Student: The target is a CHRD domain-containing protein from Pseudomonadota.

Target sequence: MIRRTTLAVILAGFFAVPAFAAKEMPLTINLGAQNDSGETGTATLTPEGHKTKVVIELTNAPAGVAQPAHIHEGTCAKLDKAPKWKLEPVKDGKSTTMVPASLETILKDKTAINVHKSPDEIQVYVACGDIVHSKK

Starting minibinder sequence: SDEGLSPEELEKKRIDELAGKVIKEMGKIYRDAKEDLKEDLSKKELQEVYDLLKESRRVLKKLKPKELKAYAGILEAIIEAFSAIMGKFKEKLQ

Folding the sequences together gives this model.
């Protein structure tokens, strides 16, 4: 007997909206300037299946410089120098990368997005942001 | 103190120090090549810089899967930069 299924479906449809959208919501973090670079902005991490789309947007990035970017283990205050995931270089203040890891995997340890000054000064950091859950 | 470090932490410290030295040296080679592009170099001089860049890139490509595997993402950025500047030298050598 399936006589009550129709009414429950309508009510479930009305209340099913977004209580659970948290795993699919983009995570936006701030990128703070490092070493007096004046480069600031955001990174947006969007879950896409088992991968994560990472979009970096920086202001005051130097023209004509491809600035290497990576996800590192640690925090901006104590960053592991070895990168964990490669990001596309920041060019004209923008970078878009499809990282072959889920957002859950990226968040499993302390991680940060770090932007390096240039390939020839890669040990100099210009922007960094901790990858942390949104705080209410 | 090193006595509080696990074997893995000691190996990481060694690798981090090696990576730092390699990255610093490769950065210097790249910067010198950028300055050389601004000069009117002879074909012989252009070839010498090109060959240095090529050998340096080869060394990075060998270290990337071995001693500096943990730094592969950073070494890839340097390798790509070397490839790009080598292309500029090659254009001048034609």
């Amino acid at each position: 007997m399936i006589r009550r299924t129709t009414l429950a479906v309508i009510l479930a449809g009305f209340f099913a909206v977004p209580a659970f959208a948290a795993k699919e919501m983009p995570l936006t973090i701030n990128l703070g300037a490092q070493n007096d670079s004046g480069e600031t902005g955001t990174a947006t991490l969007t879950p896409e299946g088992h991968k994560t789309k990472v979009v970096i947007e920086l202001t005051n990035a130097p023209a004509g410089v491809a600035q290497p970017a990576h996800i590192h283990e640690g925090t901006c205050a104590k960053l592991d120098k070895a990168p964990k995931w490669k990001l596309e270089p920041v060019k004209d203040g923008k970078s878009t990368t499809m990282v072959p890891a889920s957002l859950e995997t990226i968040l499993k340890d302390k991680t940060a997005i770090n932007v390096h000054k240039s390939p020839d000064e890669i040990q100099v950091y210009v922007a960094c942001g901790d990858i942390v859950h949104s705080k209410k | 103190s090193d006595e509080g470090l696990s074997p893995e932490e000691l190996e990481k410290k060694r690798i981090d120090e090696l990576a730092g030295k390699v990255i610093k040296e490769m950065g210097k080679i790249y910067r010198d090549a950028k300055e050389d592009l601004k000069e009117d170099l002879s074909k012989k001089e252009l070839q010498e810089v090109y060959d240095l860049l090529k050998e340096s890139r080869r060394v990075l490509k060998k270290l990337k899967p071995k001693e500096l595997k943990a730094y592969a993402g950073i070494l890839e950025a340097i390798i790509e930069a070397f490839s790009a500047i080598m292309g500029k030298f090659k254009e001048k050598l034609q």

Tutor: All structures and effects on binding here are computed estimates, untested by experiment.

Student: Is predicted binding worse or better with the binder's Leu18 to Glu?

Tutor: Much worse. Leu18, in helix 1, has no lasting contact with the target, yet the variant has no reliable bound position. A charge in place of a hydrophobic side chain may disturb the binder's own packing.

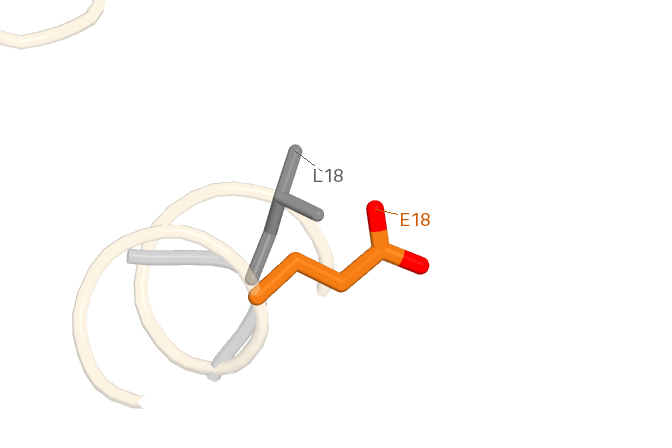
Leu18 to Glu on the earlier pose, with the old side chain gray, the new one orange, and no target residue (blue in other views) close enough to appear. In every panel, a dashed line is a polar contact in that particular model; a bond that most other predictions lack is treated as absent in the text.

Student: Does binding get worse or better with Pro65 to Lys?

Tutor: Better, the predictions say, so this becomes the best design so far. Neither residue makes steady contact with the target from this spot in helix 2. Removing proline may help the helix, but the contacts offer no explanation.

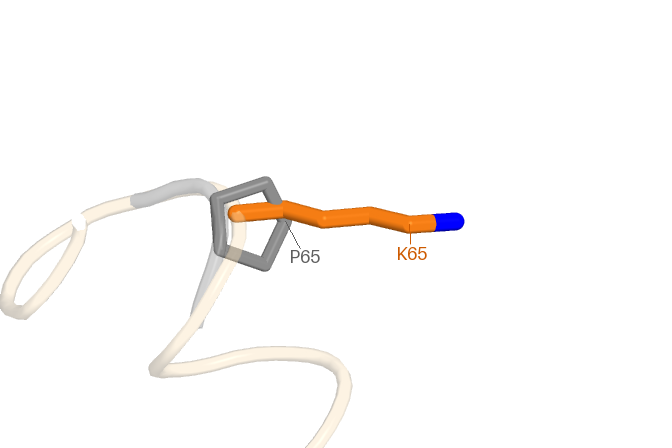
Pro65 to Lys, with no target residue nearby.

Student: Suppose someone adds Tyr71 to Asp. Would that be an upgrade?

Tutor: No, a large predicted downgrade. This loop tyrosine rests against the target's Lys81, Ala82 and Pro83. A short, charged aspartate probably cannot cover that surface, and no convincing complex emerges.

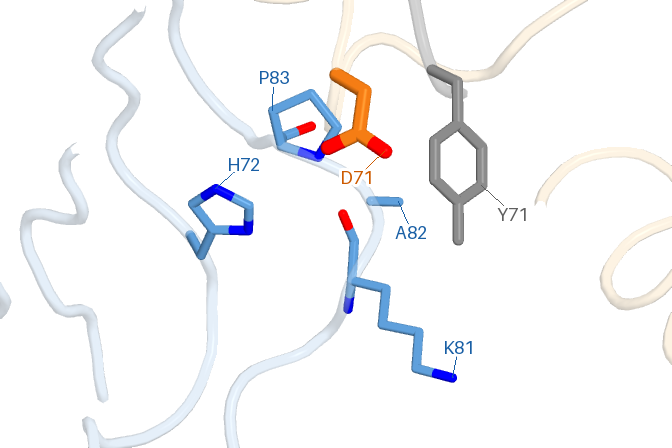
Tyr71 to Asp on the earlier pose, beside target Lys81, Ala82 and Pro83.

Student: Is the variant with Ile23 to Tyr and Ile74 to Asp predicted to be the better binder?

Tutor: No, far worse, with its placement uncertain. Ile23 in helix 1 meets the target's Gln123, while Ile74 in helix 3 lies against target Pro83 and Ile122. A charge in that nonpolar patch could be costly, though either replacement may be responsible.

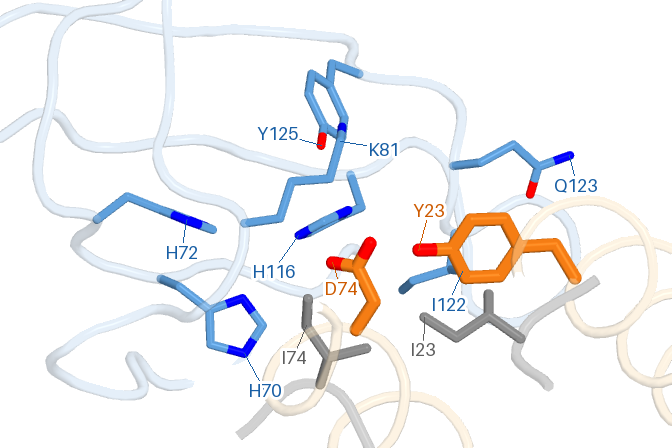
Ile74 to Asp and Ile23 to Tyr, near target His70, Ile122 and Gln123.

Student: What would you anticipate from Gly73 to Tyr with Glu80 to Tyr?

Tutor: A steep decline in predicted binding. In helix 3, Gly73 makes a backbone hydrogen bond to the target's His70, and Glu80 grazes target Lys86. The variant has no dependable fit, and the effects of the two tyrosines cannot be separated.

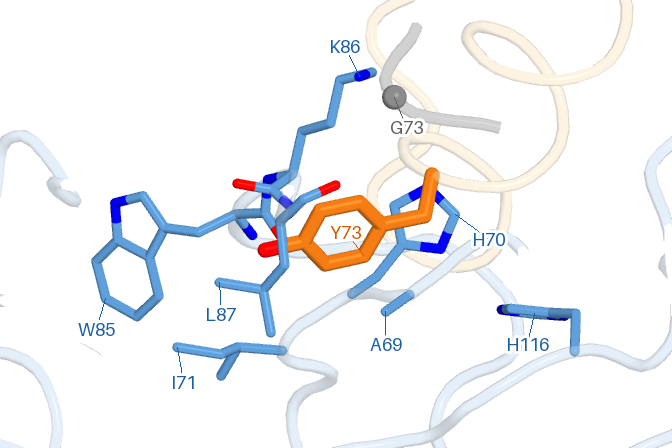
Gly73 to Tyr on the earlier pose, near target His70, Trp85 and Lys86.

Student: Is binding worse or better with Ile23 to Gln and Ala70 to Arg?

Tutor: Much worse, as modeled. Beforehand, Ile23 leans on the target's Gln123, and the loop residue Ala70 brushes target Ala82 and Pro83. Arginine might crowd that spot, but without a trustworthy complex the cause stays open.

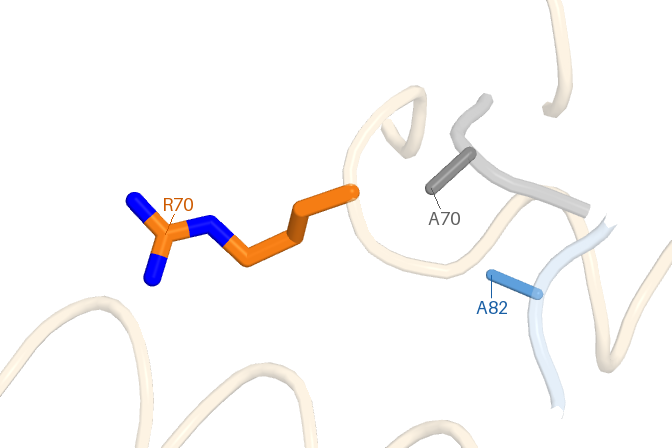
Ala70 to Arg on the earlier pose, beside target Ala82.

Student: Can you tell me whether binding gets worse or better with Asp32 to Asn?

Tutor: Far worse, according to the prediction. Neither side chain holds onto the target from this helix 1 position, yet the binder shifts on the surface. Direct contacts do not explain the loss.

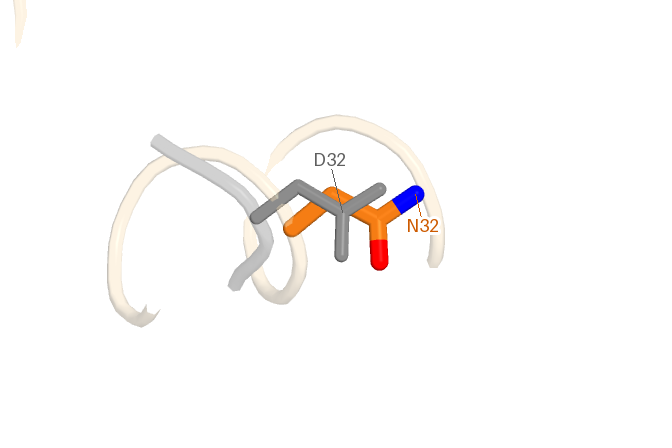
Asp32 to Asn, with no target residue nearby.

Student: Suppose someone changes Ile23 to Trp. Is that an upgrade?

Tutor: No, a large computed downgrade, with no clear bound arrangement. The broad tryptophan ring may be too bulky where isoleucine fits against the target's Gln123.

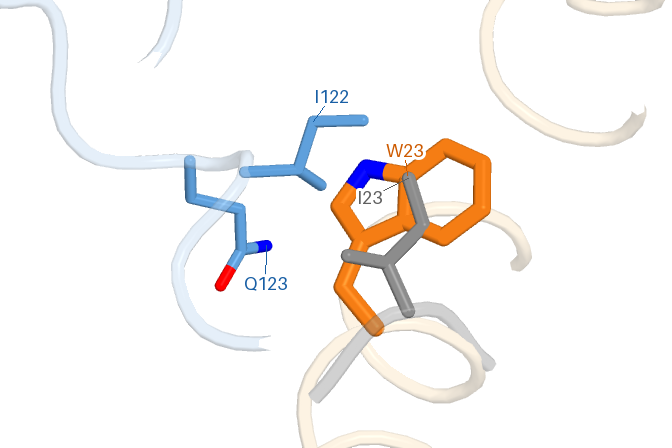
Ile23 to Trp on the earlier pose, beside target Ile122 and Gln123.

Student: Is the Tyr30 to Gln variant predicted to bind better?

Tutor: No, much worse. Tyr30 in helix 1 lies against the target's Asp120. Flexible glutamine probably cannot supply the ring's flat packing surface, and the binder's position becomes uncertain.

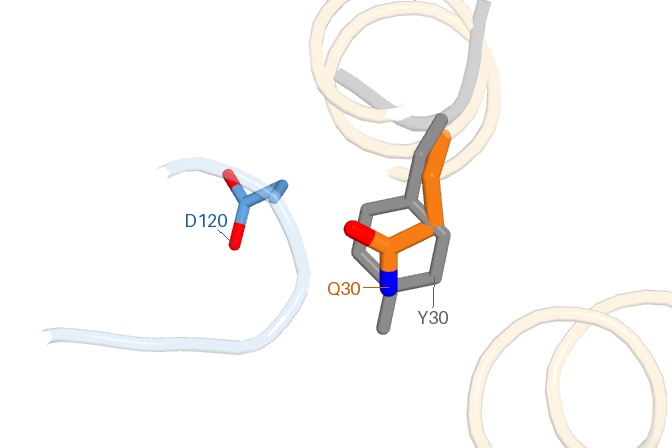
Tyr30 to Gln on the earlier pose, beside target Asp120.

Student: What would you expect from Arg31 to Met with Lys34 to Glu?

Tutor: A sharp predicted decline, without a credible complex. Both helix 1 residues engage the target's Asp120: Arg31 presses against it and hydrogen bonds to its backbone, and Lys34 forms a salt bridge. Methionine's side chain cannot donate that bond and glutamate would repel aspartate, so either could hurt.

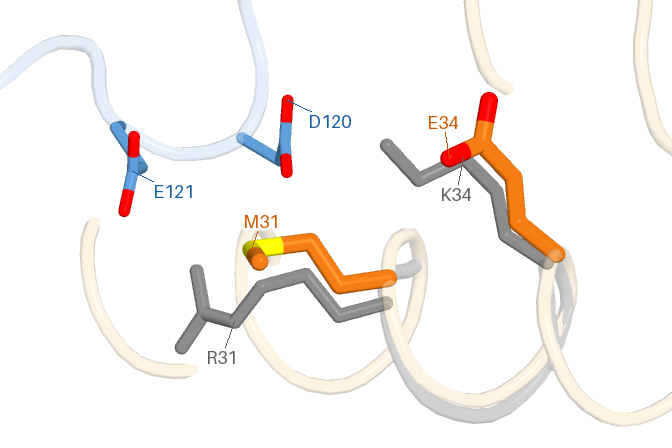
Arg31 to Met and Lys34 to Glu on the earlier pose, near target Asp120 and Glu121.

Student: Is binding worse or better with Ala70 to Arg and Tyr71 to Phe?

Tutor: Far worse in the prediction, with no settled placement. This binder loop normally sits along the target's Lys81, Ala82 and Pro83. Arg70 recurs in a poor variant, which makes it suspect, but losing the tyrosine hydroxyl may also matter.

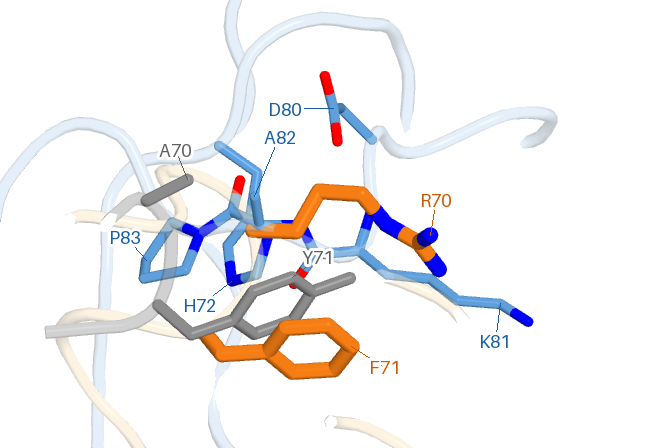
Tyr71 to Phe and Ala70 to Arg on the earlier pose, near target Lys81, Ala82 and Pro83.

Student: Does binding get worse or better with Ala70 to Tyr alone?

Tutor: Much worse, the modeling suggests. Alanine only skims the target's Ala82 and Pro83, but with tyrosine the binder cannot be placed reliably. A small residue seems to suit this loop position.

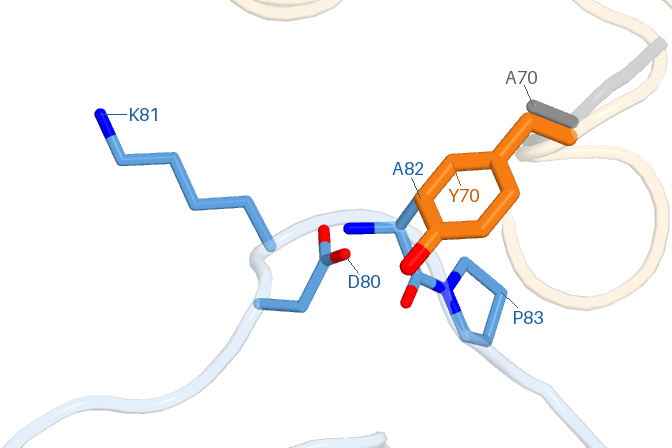
Ala70 to Tyr on the earlier pose, near target Asp80, Lys81, Ala82 and Pro83.

Student: Would swapping Lys34 to His be an upgrade?

Tutor: No, a major predicted downgrade that leaves the bound position in doubt. Histidine is shorter and mostly neutral, so it probably cannot preserve lysine's salt bridge with the target's Asp120.

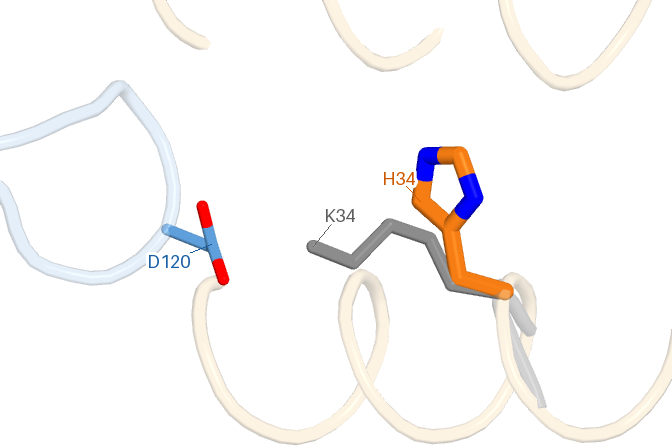
Lys34 to His on the earlier pose, beside target Asp120.

Student: Is the variant with Ala77 to Asp and Ala84 to Lys predicted to be the better binder?

Tutor: Yes, and both helix 3 replacements join Lys65 in the best design so far. Asp77 keeps alanine's contact with the target's Pro68, while adding a hydrogen bond to target His70 and a salt bridge with target Lys86. Binder position 84 has no stable contact before or after, so Asp77 is the likelier contributor, though no variant isolates it.

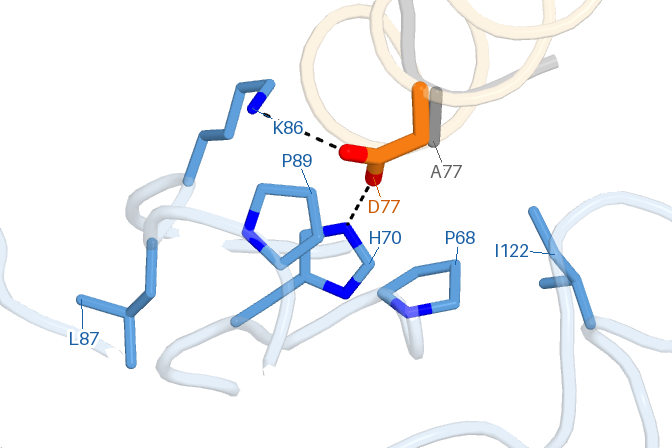
Ala77 to Asp, near target Pro68, His70 and Lys86.

Student: What outcome would you anticipate for Tyr30 to Met with Tyr71 to Ile?

Tutor: A large decline in computed binding, with no convincing fit. Tyr30 covers the target's Asp120, and Tyr71 covers target Lys81 through Pro83. Both new residues are hydrophobic, which suggests that at least one site needs more of tyrosine's shape or chemistry.

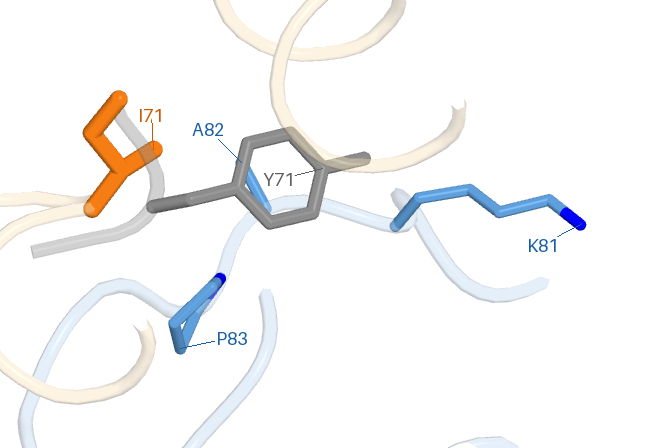
Tyr71 to Ile, beside target Lys81, Ala82 and Pro83.

Student: Is binding worse or better with Ile23 to Gln and Asp40 to Asn?

Tutor: Neither; it is predicted to be about the same, and the pair is not kept. Gln23 retains the contact with target Gln123 and also reaches target Ile122, while binder Lys34 regains its salt bridge with target Asp120. The binder's loop position 40 makes no lasting contact either way. This tolerance points toward Arg70 as the trouble in the earlier Gln23 variant, although the surrounding design differs.

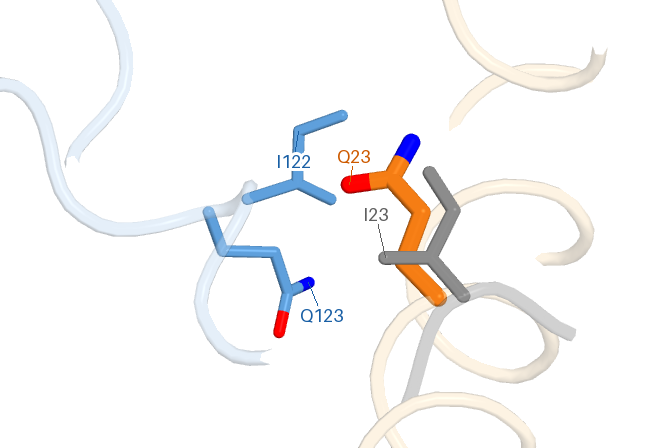
Ile23 to Gln, beside target Ile122 and Gln123.

Student: Can you tell me how binding fares with Lys34 to Leu and Tyr71 to Trp?

Tutor: Far worse, by prediction, with no well-defined complex. In the best design so far, Lys34 only grazes the target's Asp120, while Tyr71 still rests on target Lys81 through Pro83. The larger ring may fit poorly, or the lost positive charge may matter.

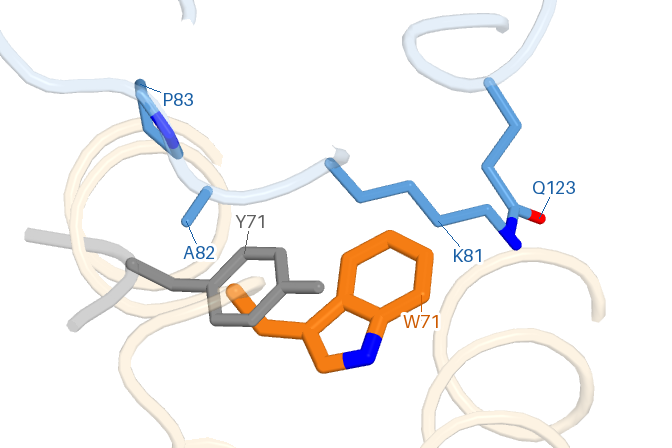
Tyr71 to Trp, near target Lys81, Ala82, Pro83 and Gln123.

Student: Suppose someone swaps Glu76 to Lys. Would that be an upgrade?

Tutor: No, a severe modeled downgrade. Glu76 in helix 3 lies against the target's Lys86. Reversing its charge probably creates repulsion, and the variant finds no reliable position.

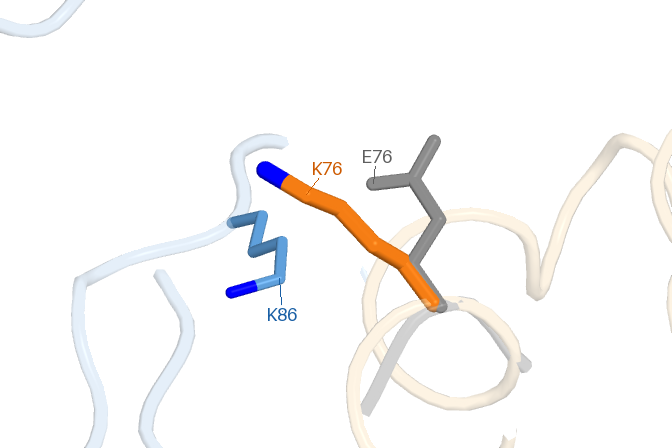
Glu76 to Lys on the earlier pose, beside target Lys86.

Student: Is the variant with Lys24 to Ser and Gly73 to Phe predicted to bind better?

Tutor: Yes, predicted better, and both are kept. Gly73 only brushes the target's His70, Pro83 and Lys86, whereas Phe73 spreads across target Pro83, Lys84, Trp85 and Lys86. In helix 1, Ser24 just reaches target Gln123, where lysine has no steady contact. Meanwhile, binder Tyr71 loses its packing against target Pro83, as does binder Glu76 against target Lys86. The ring's added surface plausibly outweighs those losses, though Ser24 may contribute. Bulk alone at binder position 73 therefore seems not to explain the earlier double tyrosine result.

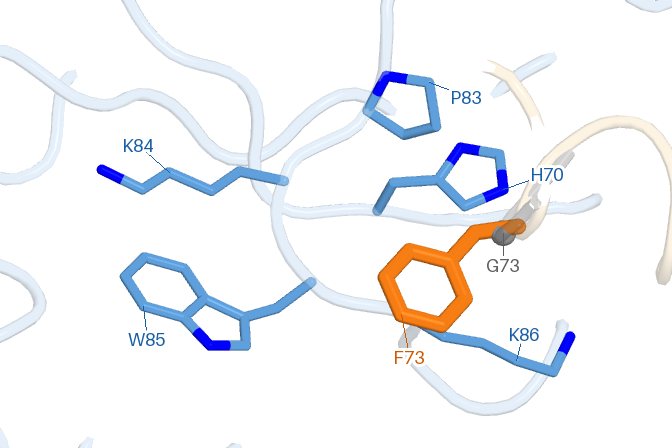
Gly73 to Phe, near target His70, Pro83, Lys84, Trp85 and Lys86.

Student: Which design is best overall?

Tutor: The one combining Lys24 to Ser, Pro65 to Lys, Gly73 to Phe, Ala77 to Asp and Ala84 to Lys. It is predicted to bind far better than the starting design, with a confidently modeled interface.

Its sequence is: SDEGLSPEELEKKRIDELAGKVISEMGKIYRDAKEDLKEDLSKKELQEVYDLLKESRRVLKKLKKKELKAYAFILEDIIEAFSKIMGKFKEKLQ

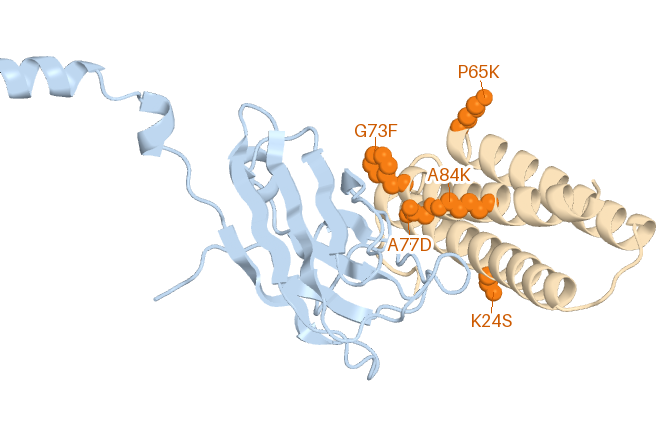
The final complex, with the target pale blue, the binder pale orange, and side chains that differ from the start as orange spheres.

Student: What does this target want from a binder?

Tutor: In helix 3, the predictions favor phenylalanine at 73, across the target's Pro83 through Lys86, and aspartate at 77, paired with target His70 and Lys86, though each arrives with a second replacement. Nonpolar residues complete that face: Ile74 against target His70, Pro83 and Ile122, Ile78 against target Ile122, and Ala81 against target Pro119.

In helix 1, they favor Tyr30 and the positive Arg31 and Lys34 around the target's Asp120, with a medium-sized residue at 23 beside target Gln123. Binder Gly20 adds a backbone hydrogen bond to that glutamine, and binder Lys12 forms a salt bridge with target Asp80. In the binder's loop, they favor a small residue at 70 and tyrosine at 71.

They argue against tryptophan at binder position 23, a positive charge at 76, and probably a charge at 74. Binder residues without steady target contacts also need care, since Leu18 to Glu and Asp32 to Asn each sharply weaken predicted binding.